Interviewer: The target is a PKD repeat protein from Gracilibacillus, or possibly one domain of it.

Its sequence is: MKKWIMLVVFCLFLFGCSSDNNEGAHEEDHHSDDTHEEHSDHDVAGLEVDFPLPEQATVGETVELKAIVTSNGEPILDAEEVDFEYWNVEDEDNTTHILGEHTEDGEYVAEVTFTEPGTYEIYAHTTANGLHTMPKKSIEVTE

The starting minibinder is: QPDEEELMRILERIMREAEENGEVDKHFAEYIIRRLKKRPDRGFMRRFLRILLNYIRQKARQQ

Computed backbone of the complex, before any changes:
Amino acid sequence: MKKWIMLVVFCLFLFGCSSDNNEGAHEEDHHSDDTHEEHSDHDVAGLEVDFPLPEQATVGETVELKAIVTSNGEPILDAEEVDFEYWNVEDEDNTTHILGEHTEDGEYVAEVTFTEPGTYEIYAHTTANGLHTMPKKSIEVTE
Amino acid sequence: QPDEEELMRILERIMREAEENGEVDKHFAEYIIRRLKKRPDRGFMRRFLRILLNYIRQKARQQ
């Protein structure tokens, strides 16, 4: 039994979220068709994040972290937050967060210099248009 | 009606239980908790609760 589901439903009630059914009254346009791209749920706005990351780097090299944030192919210039979280796979509980800064055309960028060799995993936590997605990639850092 | 601090505690509990049950990734849960603590905001809390509820419903249908 998932008692925390009951907690989630209860919290929606406490927030006065009974009116969130009115968000379904957002004309529910069933939406203008397009090419049947991957539409999430009934939301007219999607959130797509492309997270290119080199597969390898060396200790002391500056690596660019970049998230390209779009909605239906259009750049999102005002993402609420892009937060790059990375950790050494051998020490998953010890994570580092770096905020991305918007540069142009929906690109959010940060720089990291790894001081220890290892395999690192990096999430690009992206919050925009009331949605969240977090692509993950790995980079191998060598001496 | 609980204040924002109480709602934060409830949301933290929900996220920890979801993580412990394997319903959400721990890095997702930690990020959300960090984000909520940094700037408590009823609008974001409402949006997140909806996202989480939809995710739970999707997983229940898969069972």

Where does it sit?

Designer: Its second helix lies against the target's strands, around acidic Glu81, Asp83 and Glu85 and aromatic Tyr123, His125 and His132. Its first and third helices meet the target's greasy N-terminal helix. All structures and outcomes here are computed, not measured.

Interviewer: Take binder isoleucine 14 to valine with arginine 34 to tryptophan. Ile14 touches target Trp4 and Leu7, while Arg34 pairs with target Asp83 and rests on His97.

Designer: By the model, this mutant is less likely to bind. It has no reliable placement, and either mutation could be responsible.

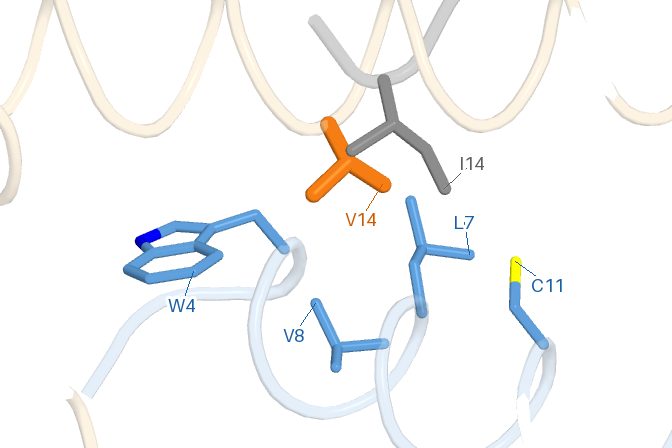
Isoleucine 14 to valine near target Trp4 and Leu7, with the old side chain gray, the new orange and target residues blue. These views use one predicted model apiece and draw its polar contacts as dashes; the description keeps to bonds found in a majority of the models.

Interviewer: What about isoleucine 32 to methionine? Ile32, in the second helix, has no consistent target contact.

Designer: The model makes it far more likely to bind, and it becomes the running best. Met32 has no consistent contact either. Binder Tyr55 gains target His132, while some contacts with target Leu14 and Phe15 disappear. The effect may be indirect, through the binder's own packing.

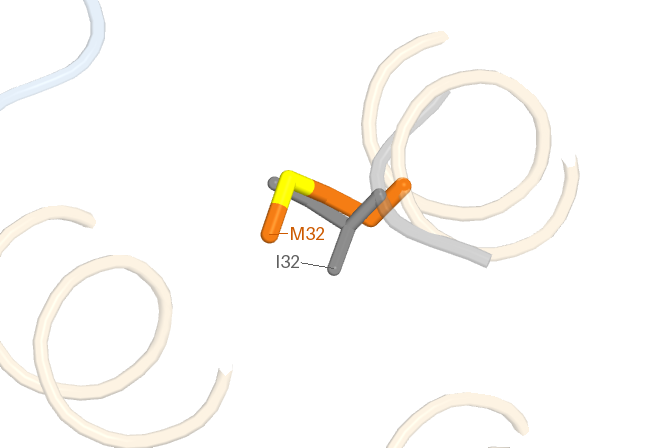
Isoleucine 32 to methionine, with no target residue close enough to draw.

Interviewer: Try asparagine 21 to lysine with asparagine 54 to leucine. Asn21 grazes target Trp4; Asn54 hydrogen-bonds to target Gly130's backbone and touches Leu131.

Designer: Binding is predicted to be less likely. The binder shifts, Lys21 brushes target Met1, and Leu54 only skims Leu131. Leucine's side chain cannot hydrogen-bond, which may contribute.

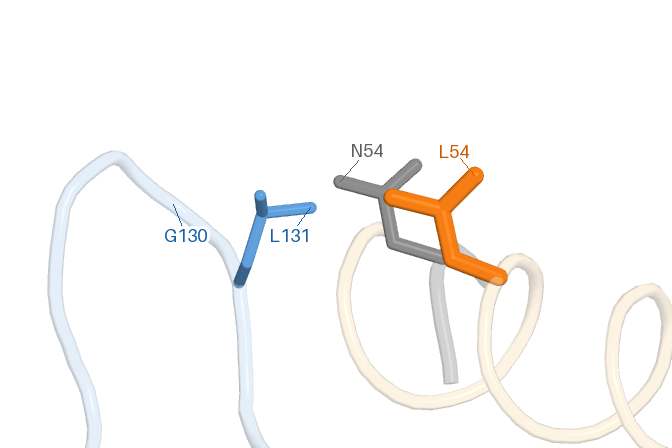
Asparagine 54 to leucine beside target Gly130 and Leu131.

Interviewer: And phenylalanine 28 to tryptophan with glutamine 58 to glutamate? Phe28 sits against target His132 and Met134; Gln58 lightly touches His132 and Thr133.

Designer: That mutant is far less likely to bind, by the model, with no dependable pose. A larger ring might crowd the site, or the acidic target might repel the added charge.

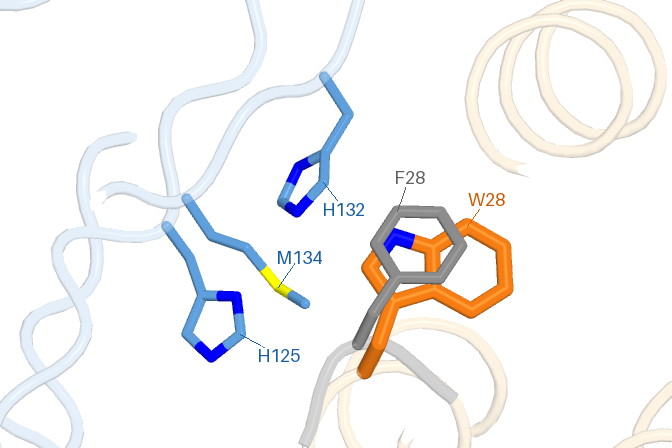
Phenylalanine 28 to tryptophan near target His125, His132 and Met134.

Interviewer: How about isoleucine 51 to tyrosine? Ile51, in the third helix, rests on target Thr127 and Gly130.

Designer: This alone makes predicted binding far less likely. Tyr51 reaches target His132 and Thr133 as the binder moves. Binder Phe28 loses His132, and binder His27 loses its hydrogen bond to target Glu92. The ring is probably too bulky for isoleucine's spot.

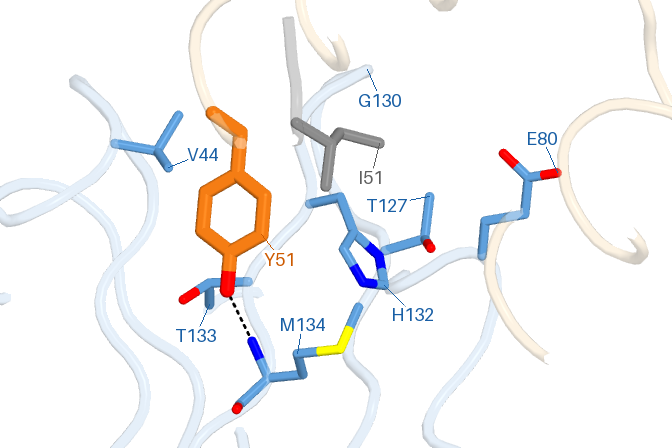
Isoleucine 51 to tyrosine near target Thr127, Gly130, His132 and Thr133.

Interviewer: Suppose arginine 42 to lysine accompanies asparagine 54 to leucine. Arg42 has no regular contact, and Asn54 bonds to target Gly130.

Designer: The model rates it less likely to bind. Lys42 stays free, and Leu54 lies against target Leu131 without the hydrogen bond. Both Leu54 mutants fall behind, suggesting that bond matters, though neither isolates it.

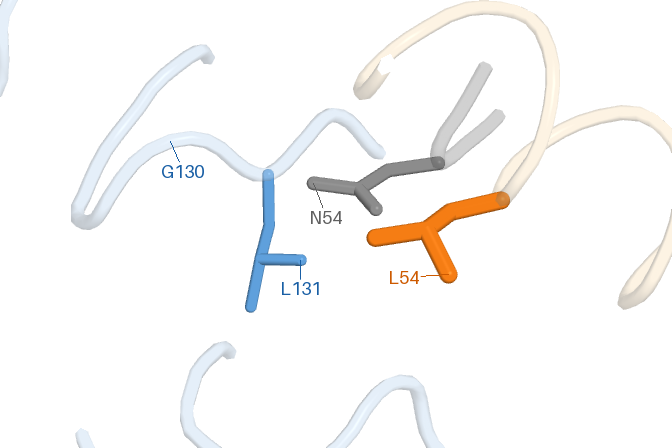
Asparagine 54 to leucine, with target Gly130 and Leu131.

Interviewer: Consider aspartate 25 to glutamate with lysine 38 to arginine. Asp25, in a loop, grazes target Tyr123 and Met134; Lys38 has no stable partner.

Designer: This one is more likely to bind, by the model, and becomes the running best. In a shifted pose, Glu25 rests on Met134 and Arg38 forms a salt bridge with target Glu81. Both keep their charge and gain reach, so either could explain it.

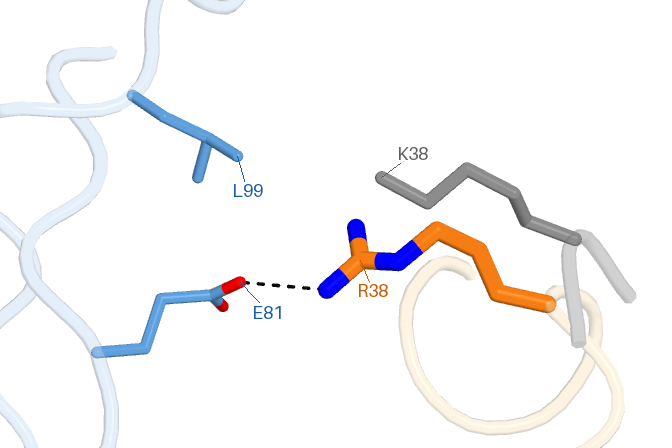
Lysine 38 to arginine near target Glu81 and Leu99.

Interviewer: What of arginine 57 to lysine? Arg57 makes no lasting target contact.

Designer: The predicted likelihood of binding is about the same, so the running best stays. The pose moves, but Lys57 also finds no partner.

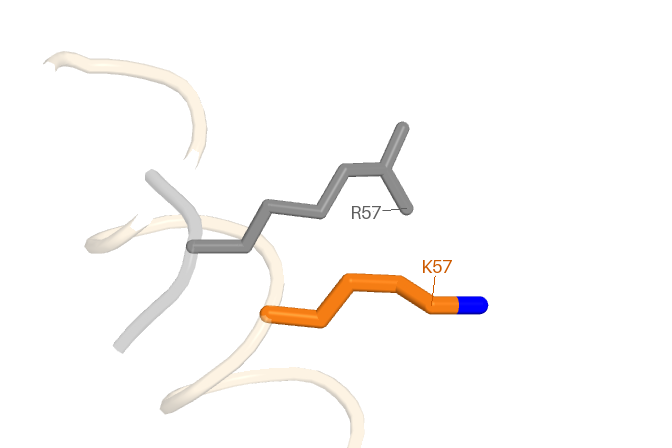
Arginine 57 to lysine, with no target residue within drawing range.

Interviewer: Take phenylalanine 28 to tryptophan with glutamine 58 to histidine. Phe28 touches target His132 and Met134, and Gln58 now hydrogen-bonds to His132's backbone.

Designer: Binding becomes far less likely in the model. Trp28 keeps both neighbors, but His58 has no steady partner, and the displaced binder loses Tyr55's contact with target His132. Tryptophan features in two large setbacks, making its bulk a suspect.

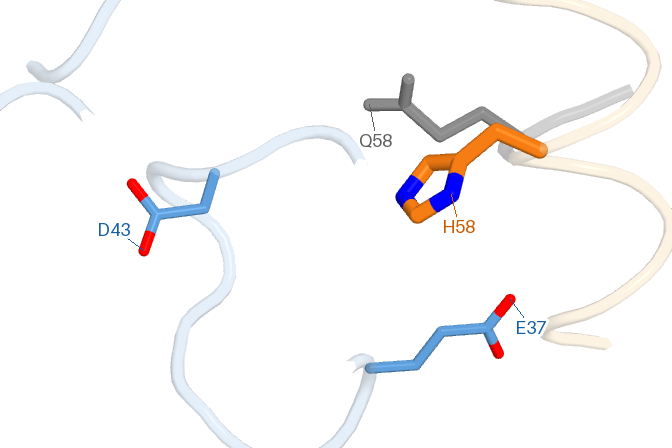
Glutamine 58 to histidine, with the old binder laid onto the new pose and target Glu37 and Asp43 drawn.

Interviewer: And glutamine 58 to methionine, at that same contact with target His132?

Designer: It is about as likely to bind, by the model. Met58 merely brushes target Leu131 and His132, while binder Arg35 gains a hydrogen bond to target Thr127. Gln58's bond seems dispensable, or compensated, which adds to the suspicion on Trp28.

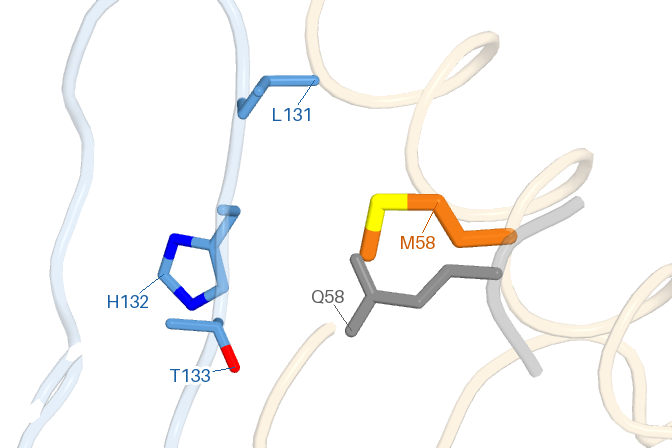
Glutamine 58 to methionine beside target Leu131, His132 and Thr133.

Interviewer: What about proline 2 to methionine with lysine 26 to glutamate? Pro2 has no firm contact; Lys26 forms a salt bridge with target Asp93.

Designer: The model finds this far less likely to bind and cannot place it confidently. Glutamate would probably be repelled by target Glu92 and Asp93, although Met2 may contribute.

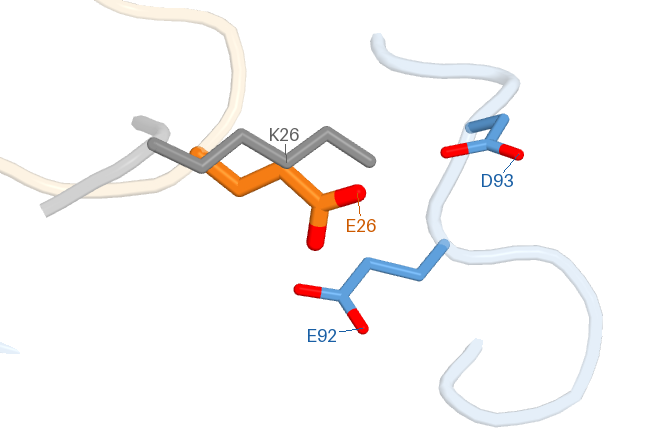
Lysine 26 to glutamate near target Glu92 and Asp93, with the mutant laid onto the earlier pose.

Interviewer: Try phenylalanine 44 to methionine with arginine 61 to tyrosine. Phe44 skims target Glu80, and Arg61 has no regular partner.

Designer: The predicted chance of binding barely changes. Neither replacement holds a contact, so both positions look peripheral.

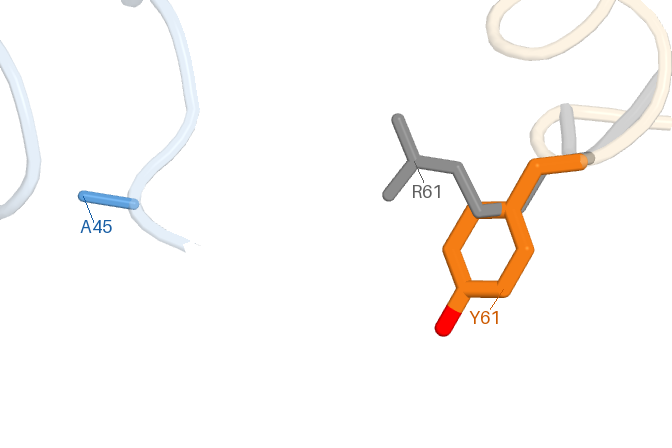
Arginine 61 to tyrosine near target Ala45.

Interviewer: And arginine 61 to alanine, at that unpartnered position?

Designer: Binding is about equally likely, by the model. The pose shifts, but Ala61 also stays clear, so side-chain size seems unimportant here.

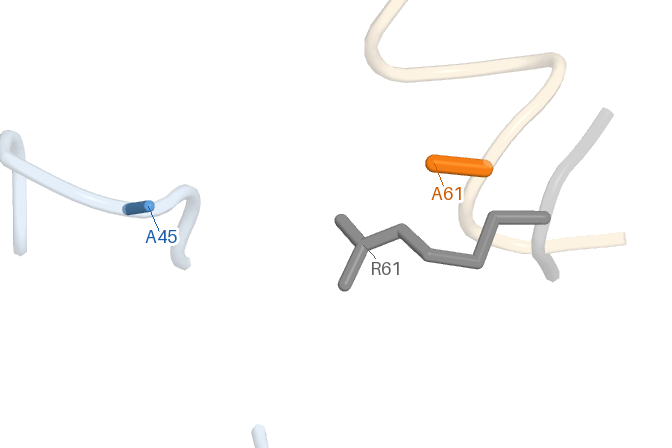
Arginine 61 to alanine near target Ala45.

Interviewer: How about arginine 34 to leucine? In the running best, Arg34 leans on target His97.

Designer: The model sees little difference in the likelihood of binding. Leu34 keeps His97 as the binder shifts, suggesting that packing here needs no positive charge.

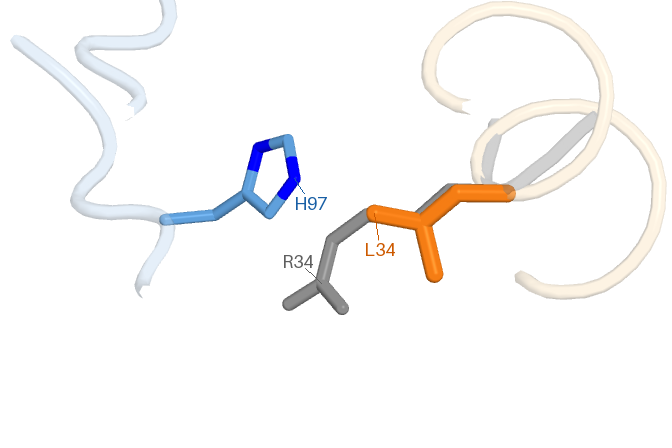
Arginine 34 to leucine beside target His97.

Interviewer: What about leucine 49 to valine? Leu49 touches Val9 on the target's helix.

Designer: It is roughly as likely to bind, the model says. The pose adjusts and Val49 meets target Phe13, apparently trading one hydrophobic contact for another.

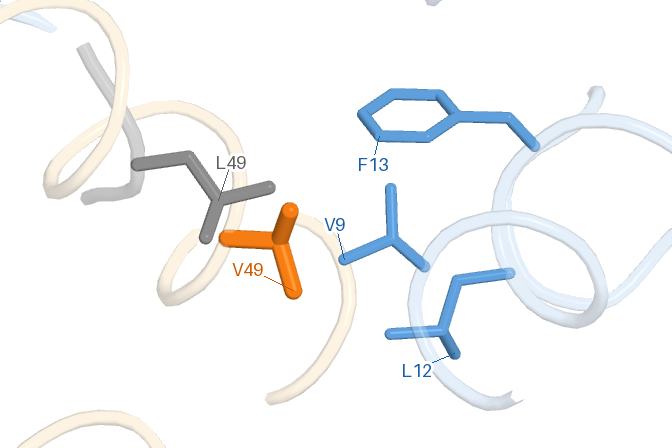
Leucine 49 to valine near target Val9, Leu12 and Phe13.

Interviewer: Combine glutamine 58 to methionine with arginine 61 to alanine. Of the old residues, only Gln58 has a partner, target His132.

Designer: Predicted binding stays about as likely, as with each alone. Met58 grazes His132, Ala61 remains free, and binder Arg35 again bonds to target Thr127.

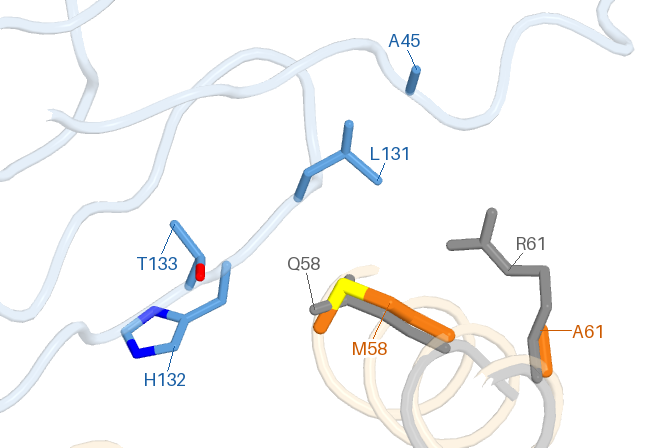
Glutamine 58 to methionine and arginine 61 to alanine, with target Ala45, Leu131, His132 and Thr133.

Interviewer: Consider glutamate 17 to methionine with arginine 50 to proline. Glu17 rests on target Trp4; Arg50 brushes target Gly130.

Designer: By the model, binding is far less likely, and no trustworthy pose emerges. Proline may break the binder's third helix, though Met17's effect cannot be separated out.

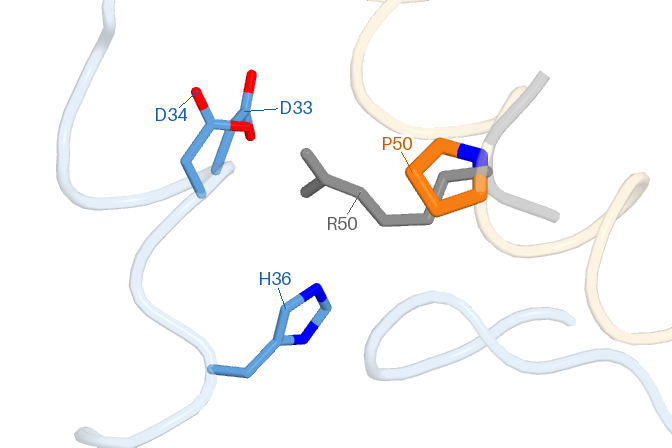
Arginine 50 to proline, with the mutant laid onto the earlier pose and target Asp33, Asp34 and His36 drawn.

Interviewer: And alanine 18 to isoleucine with leucine 49 to methionine? Ala18 grazes target Ile5, and Leu49 touches target Val9.

Designer: The mutant is predicted to be far less likely to bind. Ile18 meets target Trp4 and Met49 meets Val8 and Leu12, but binder Arg35 stops packing against target Glu80 and Glu81, and Gln58 loses its hydrogen bond. The new packing may pull the binder out of position.

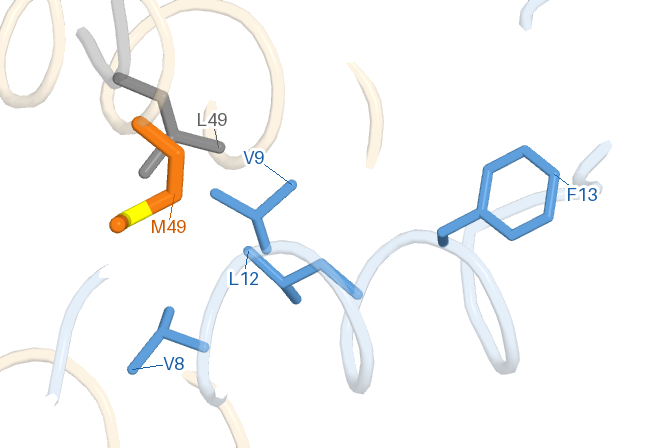
Leucine 49 to methionine among target Val8, Val9, Leu12 and Phe13.

Interviewer: Which design is best overall?

Designer: The one carrying isoleucine 32 to methionine, aspartate 25 to glutamate and lysine 38 to arginine. By the model, it is far more likely to bind than the start, with a confidently predicted interface.

Its sequence is: QPDEEELMRILERIMREAEENGEVEKHFAEYMIRRLKRRPDRGFMRRFLRILLNYIRQKARQQ

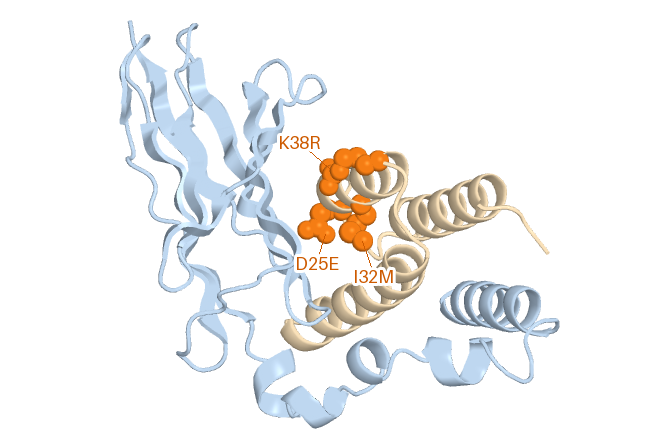
The final complex, with the target pale blue, the binder pale orange and changed side chains as orange spheres.

Interviewer: So what does this target want?

Designer: The predictions favor positive side chains facing its acids: binder Lys26 at target Asp93, and binder Arg35, Arg38 and Arg47 around target Glu80 and Glu81. Binder rings fill the center, with His27 hydrogen-bonding to target Glu85 and Glu92, Tyr31 bonding to Glu81, and Phe28 and Tyr55 against His132. Binder Ile51 and Asn54 supply compact packing and a backbone hydrogen bond at target Gly130, while binder Ile14, Leu49 and Leu53 cover the target's greasy helix.

The predictions also favor methionine at binder position 32, away from the target, and glutamate at 25, at least alongside Arg38. Positions 34, 49, 57, 58 and 61 accept some substitutions. The clearest thing to avoid is tyrosine at 51. Paired mutations also caution against tryptophan at 28, glutamate at 26, leucine at 54 and proline at 50.